The target, a bacterial DUF2442 domain-containing protein: MYLAIKDVKPLEDYTLLLKFENNEERIFDVKPYLEIGKFKELKDKNLFESVRVSFDSIEWANQLDLDPELLYEKSYNKSVKRNI

The starting binder, a nanobody: QVKLEESGGGLVQAGGSLRLSCAASGSTFSSLRMGWFRQAPGKEREFVADIGGYKGSTYYADSVKGRFTIYRDNYKNTVYLQMNSLKPEDTAVYYCNALDLYEAKEYWGQGTQVTVSS

The site combines a helical patch on the target, around Tyr33 and Phe39, with loops carrying Ile36, Phe55 and the stretch from Gln63 to Asp67. The nanobody's CDR3 covers the helical patch, while CDR1 and CDR2 face mainly the region around the target's Asp65.

Every structure and binding outcome here is computed, not measured. Residues are numbered sequentially along each chain, without an antibody numbering scheme. Each design is compared with the baseline, the best design so far.

## Design 1: S57N+L99W+L101F

In CDR3, Leu99 packs against the target's Ile36, Gly37 and Phe39, and Leu101 against its Tyr33 and Phe39. Ser57 in CDR2 grazes the target's Asp65. If we introduce these mutations, what we see is much looser predicted binding. No reliable pose emerges, so the new contacts are unknown, though the aromatic rings may fit poorly where the leucines sat.

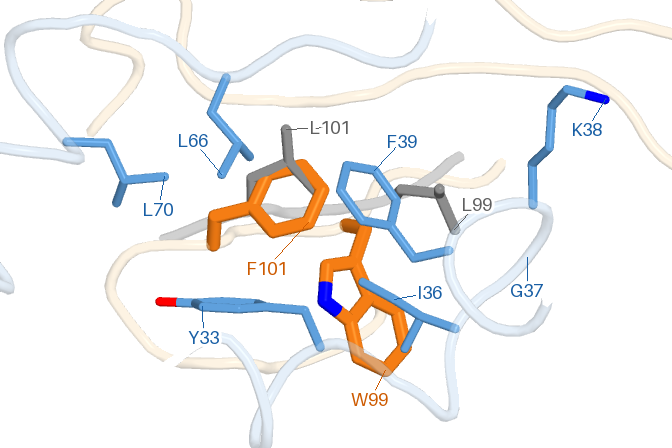
L101F and L99W near the target's Tyr33, Ile36 and Phe39, with old side chains in gray, new ones in orange and target residues in blue. Here and below, any dashes link polar atoms that lie close in one sampled model; only those that persist from model to model count as bonds in the text.

## Design 2: S57T+K105R+E106G

The binder's Glu106 rests on the target's Ile36 and hydrogen-bonds to its Gly37 backbone. Ser57 and Lys105 make only glancing contact. Once these mutations are introduced, the modelled interaction weakens. Thr57 and Arg105 stay peripheral, while Gly106 gives up the packing and the hydrogen bond, which is the likeliest cost.

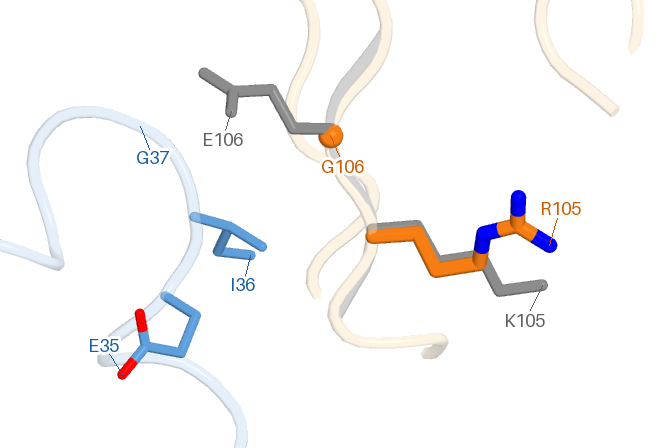
E106G and K105R beside the target's Glu35, Ile36 and Gly37.

## Design 3: L99F+K105R

Leu99 sits on the target's Ile36, Gly37 and Phe39, and Lys105 brushes Ile36. With this pair, predicted binding suffers badly. Phe99 loses the Gly37 contact and Arg105 has no stable partner. The binder's Glu106 also loses its hydrogen bond, and its Ala104 leaves the target's Pro32, suggesting that CDR3 settles differently around the ring.

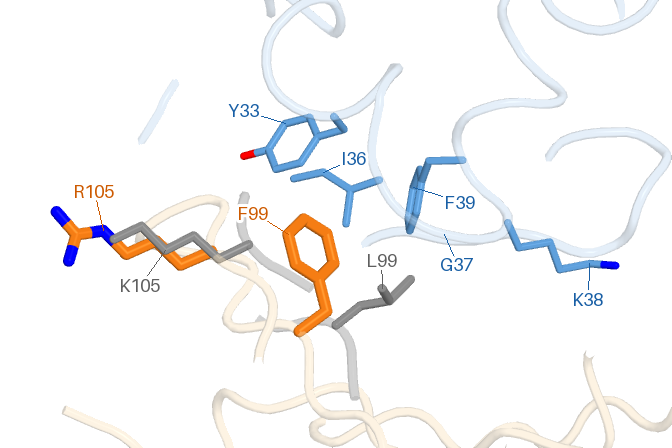
L99F and K105R with the target's Ile36, Gly37 and Phe39.

## Design 4: L101V+E106F

Besides packing, Leu101 makes a backbone hydrogen bond to the target's Tyr33, while Glu106 holds the target's Ile36 and Gly37. Introduce both mutations and the computed binding is far looser. The pose is too uncertain to show why.

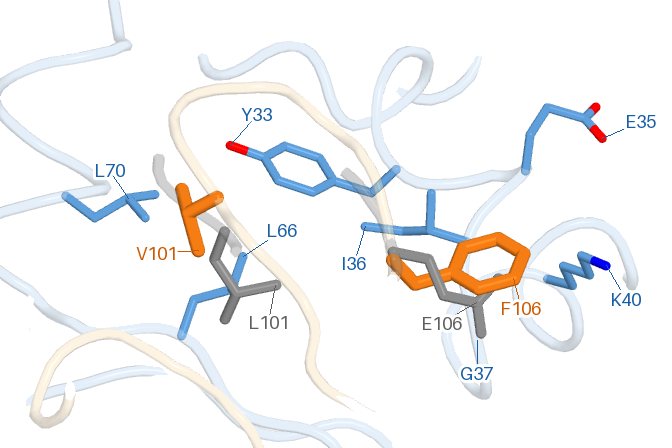
L101V and E106F, laid onto the earlier design's pose, near the target's Tyr33, Ile36 and Gly37.

## Design 5: L99F+Y102Q+E106A

Leu99 and Glu106 flank the target's Ile36, and Tyr102 packs on its Leu70 with a backbone hydrogen bond to its Lys74. Once all three are replaced, the predicted interaction weakens sharply. Again there is no trustworthy pose, and we cannot apportion the loss.

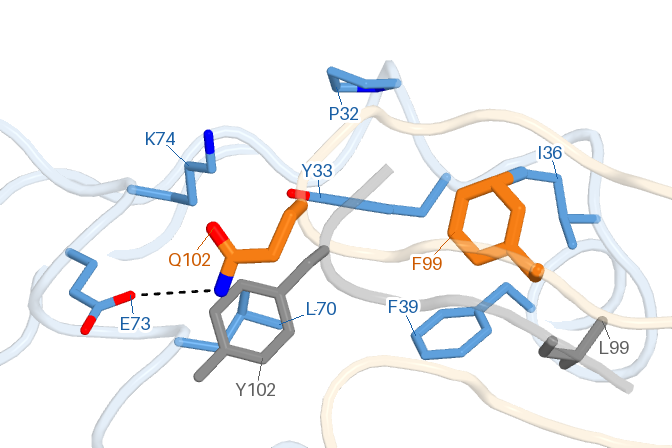
Y102Q and L99F with the target's Ile36, Phe39, Leu70 and Lys74.

## Design 6: Y59W+E106G

Tyr59 in CDR2 lies against the target's Lys38 and Gln63, and Glu106 against its Ile36 and Gly37. Here, modelled binding suffers. Trp59 keeps the tyrosine's partners, but Gly106 barely reaches Ile36. The echo of design 2 points toward the missing glutamate.

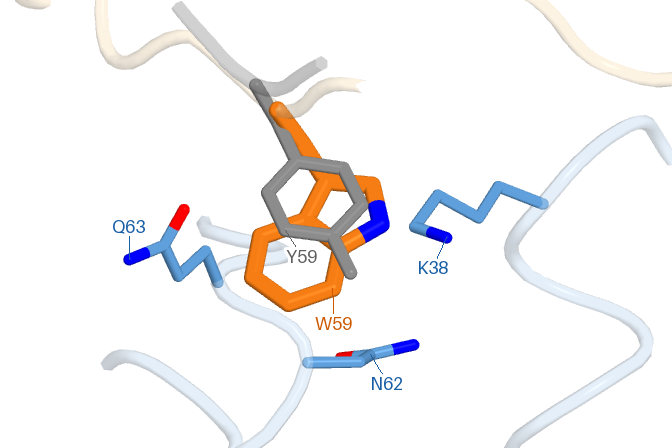
Y59W next to the target's Lys38, Asn62 and Gln63.

## Design 7: Y54W+A104P

Tyr54 in CDR2 hydrogen-bonds to the target's Asp56 and packs on its Asp67 and Pro68. Ala104 in CDR3 touches the target's Pro32 and Tyr33. If we introduce this pair, we see tighter predicted binding, and it becomes the baseline.

Trp54 gives up the Asp56 bond but extends its packing to the target's Tyr2 and Ser57 and hydrogen-bonds to its Phe55 backbone. The binder's Lys55 and Tyr102 gain hydrogen bonds to the target's Asp65 and Asp67, respectively. The larger ring probably covers this surface better, while Pro104 keeps the alanine's contacts and may stiffen CDR3.

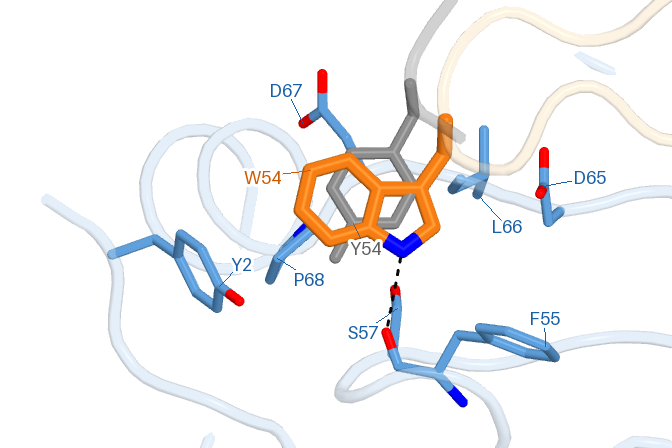
Y54W among the target's Tyr2, Phe55, Ser57, Asp67 and Pro68.

## Design 8: Y59W+E106F

Tyr59 now packs on the target's Lys38, and Glu106 still bonds to its Gly37. Once these mutations are introduced, the computed interaction weakens. Trp59 only skims the target's Gln63. Phe106 packs on Ile36 and Gly37 but cannot make the hydrogen bond, and the binder's Leu99 slips off Gly37. Either mutation could be responsible.

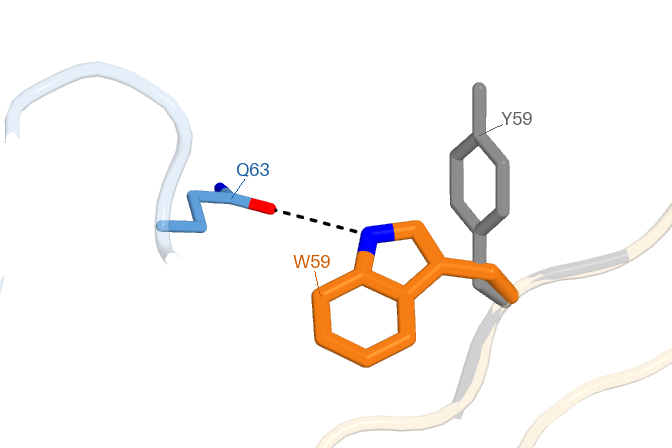
Y59W near the target's Gln63, with the old binder laid onto the new pose.

## Design 9: G53S+K105G

Gly53 has no lasting contact with the target, and Lys105 only brushes its Ile36. With these mutations, predicted binding improves, and both are carried forward. Ser53 edges up to the target's Asp65, and the binder's Leu101 reaches the target's Leu66.

On the other hand, the binder's Tyr59 loses its packing and Tyr102 its bond to the target's Asp67, while the binder's Arg33 ends up near the target's like-charged Lys38. These contacts do not clearly explain the gain.

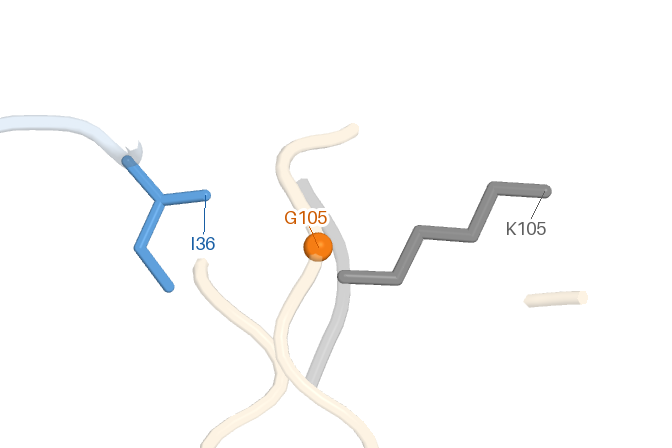
K105G beside the target's Ile36.

## Design 10: S31L+R33H+Y102E

In CDR1, Ser31 has no steady partner, and Arg33 packs on the target's Leu64, close to its Lys38. Tyr102 lies on the target's Leu70 and Lys74. Introduce all three mutations and modelled binding tightens, giving a new baseline.

Leu31 packs on the target's Asp67. His33 makes only light contact, and the binder's Asp50 forms a salt bridge with Lys38, plausibly helped by removal of the arginine's positive charge. Glu102 keeps just the backbone bond to Lys74, while the binder's Ser53 and Trp54 gain backbone bonds to the target's Asp65.

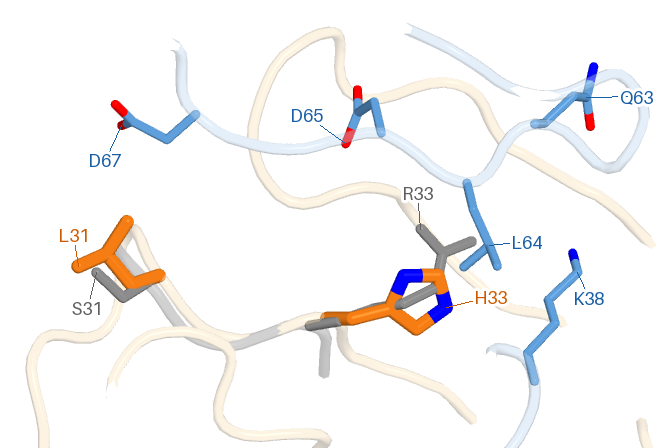
R33H and S31L with the target's Lys38, Leu64, Asp65 and Asp67.

## Design 11: K55Y+E106V

The binder's Lys55, though near the target's Arg52, forms a salt bridge with its Glu59 and a hydrogen bond with its Ser54. Glu106 now barely meets the target. Once both are replaced, the predicted interaction weakens. Val106 packs on the target's Ile36. Tyr55 retains the lysine's packing on the target's Phe55 and backbone bond to its Asp65, but loses the Glu59 and Ser54 links, suggesting that the charged tip matters.

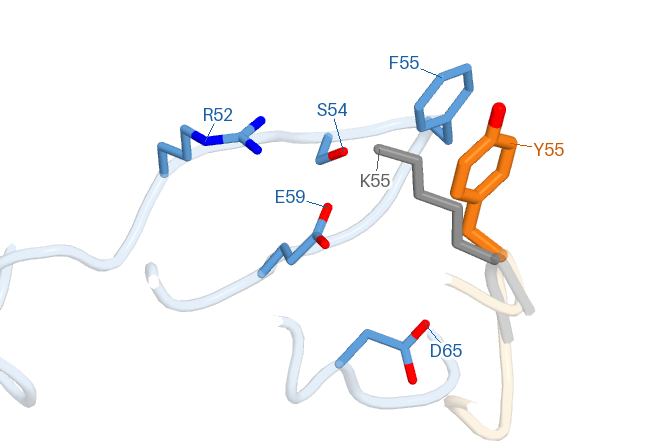
K55Y among the target's Arg52, Ser54, Phe55, Glu59 and Asp65.

## Design 12: G52K+L99Y

Gly52 grazes the target's Asp65, and Leu99 occupies its usual place by the target's Ile36 and Phe39. For this pair, computed binding suffers heavily. Lys52 forms a salt bridge with the target's Glu59, but the binder's Lys55 loses its own, so the new lysine seems merely to displace the old. Tyr99 bonds to the target's Lys38 backbone and leaves Ile36, another sign that a ring fits awkwardly here.

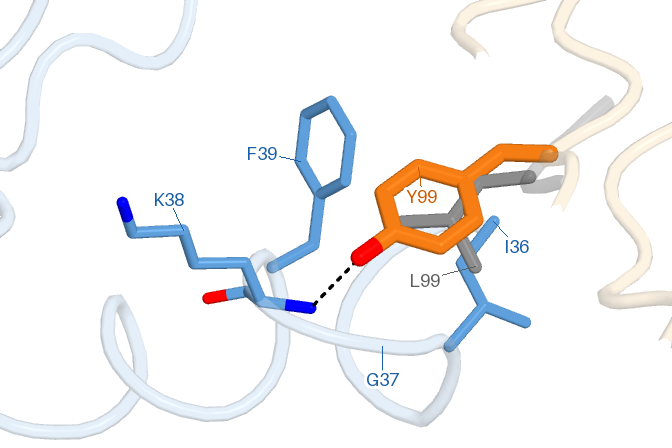
L99Y with the target's Ile36, Gly37, Lys38 and Phe39.

## Design 13: G56V+D100S+E102H

Gly56 and Asp100 lightly touch the target's Asp65 and Ile36, respectively, and Glu102 bonds through its backbone to the target's Lys74. If we introduce these mutations, we see much looser predicted binding. Val56 and Ser100 remain marginal, and His102 adds packing on the target's Leu70 and Lys74. However, the binder's Ser53 and Trp54 lose their bonds to Asp65. A branched valine may distort a CDR2 turn that glycine permits.

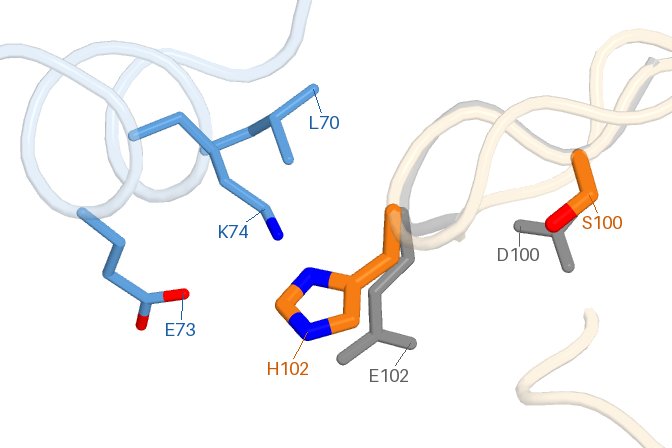
E102H and D100S, with the target's Leu70, Glu73 and Lys74.

## Design 14: S53K+T58L

Ser53 makes a backbone bond to the target's Asp65, and Thr58 skims its Gln63. Once these mutations are in, the modelled interaction weakens greatly. Leu58 stays peripheral. Lys53 keeps the backbone bond and adds a salt bridge to the target's Asp67, but the binder's Leu31 loses that residue, and its Lys55 and Ser57 lose hydrogen bonds. The long side chain may crowd its neighbors.

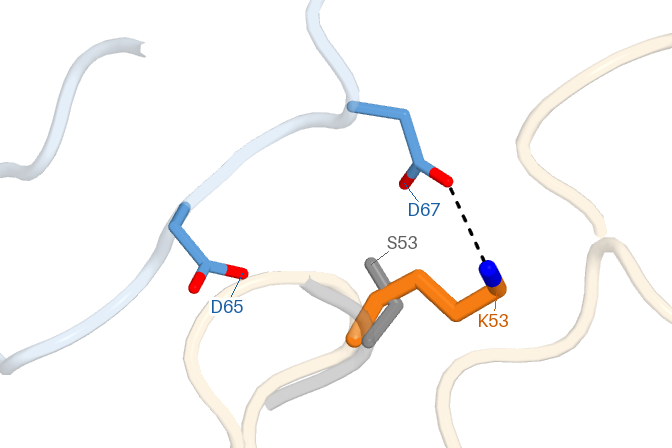
S53K beside the target's Asp65 and Asp67.

## Design 15: D100E+L101V+G105K

Leu101 packs on the target's Tyr33, Phe39 and Leu66, while Asp100 and Gly105 only brush its Ile36. With this set, predicted binding suffers severely. Val101 keeps the leucine's partners and adds the target's Leu70, and Glu100 and Lys105 stay at the edge. The contacts offer no explanation.

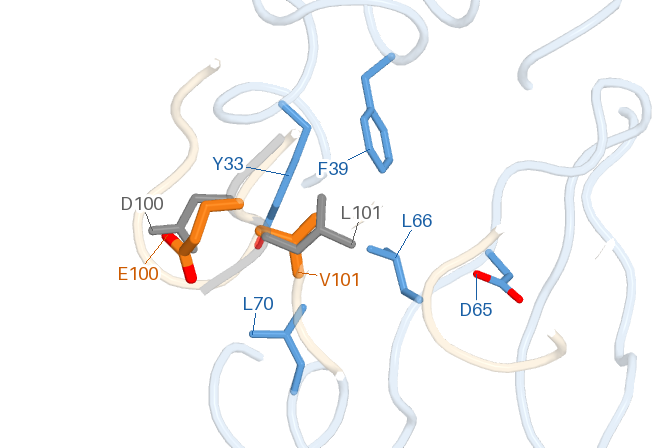
L101V and D100E, with the target's Tyr33, Phe39, Leu66 and Leu70.

## Design 16: L31S+W54Y+L99A

Leu31 rests on the target's Asp67, Trp54 spans its Tyr2, Phe55 and Pro68, and Leu99 covers its Ile36, Gly37 and Phe39. Introduce these smaller residues and the computed binding is far looser. Ser31 loses contact, Tyr54 regains the bond to the target's Asp56 but leaves Tyr2 and Phe55, and Ala99 reaches only Ile36. Lost packing at all three sites probably contributes.

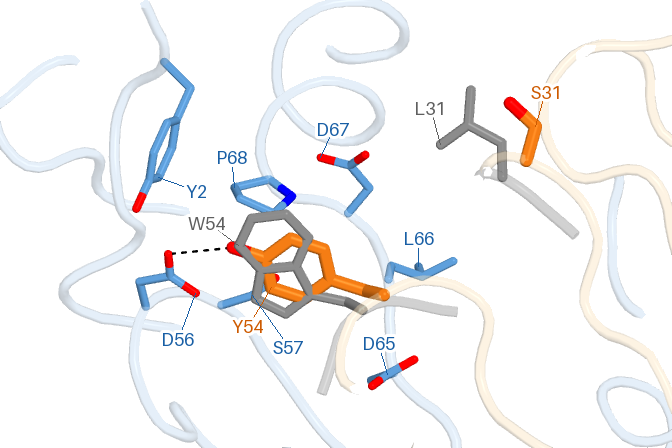
W54Y and L31S with the target's Tyr2, Asp56, Asp67 and Pro68.

## The resulting binder

Design 10 is the best overall, carrying S31L+R33H+G53S+Y54W+Y102E+A104P+K105G. It is predicted to bind far better than the starting nanobody, with a confidently modelled interface.

Its sequence: QVKLEESGGGLVQAGGSLRLSCAASGSTFSLLHMGWFRQAPGKEREFVADIGSWKGSTYYADSVKGRFTIYRDNYKNTVYLQMNSLKPEDTAVYYCNALDLEEPGEYWGQGTQVTVSS

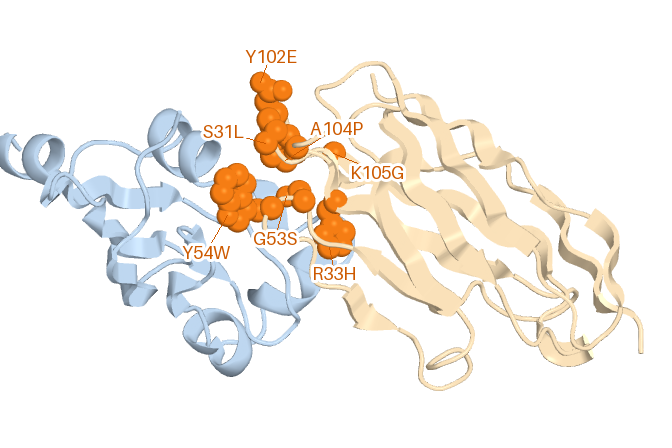
The final complex, with the target in pale blue, the binder in pale orange and side chains that differ from the start as orange spheres.

## What this target wants

No mutation was tested alone, so these preferences are inferred from combinations.

On the target's hydrophobic patch of Tyr33, Ile36 and Phe39, the predictions favor leucines at binder positions 99 and 101. Every design that changed either, to something larger or smaller, fares much worse. Nearby, they favor proline at 104, glycine at 105 and the original glutamate at 106. Position 102 holds the target's Lys74 through its backbone and does not appear to need a ring.

In CDR2, the predictions favor tryptophan at 54 to cover the target's Tyr2, Phe55 and Pro68, and lysine at 55 to pair with its Glu59. Small residues at 52, 53 and 56 seem to suit a loop whose backbone bonds to the target's Asp65. Leucine at 31 adds packing, and histidine at 33 appears to leave the target's Lys38 free to pair with the binder's Asp50.

The predictions argue against aromatic rings at 99, arginine at 33 beside the target's Lys38, and extra lysines in CDR2, whose new salt bridges come with the loss of existing contacts.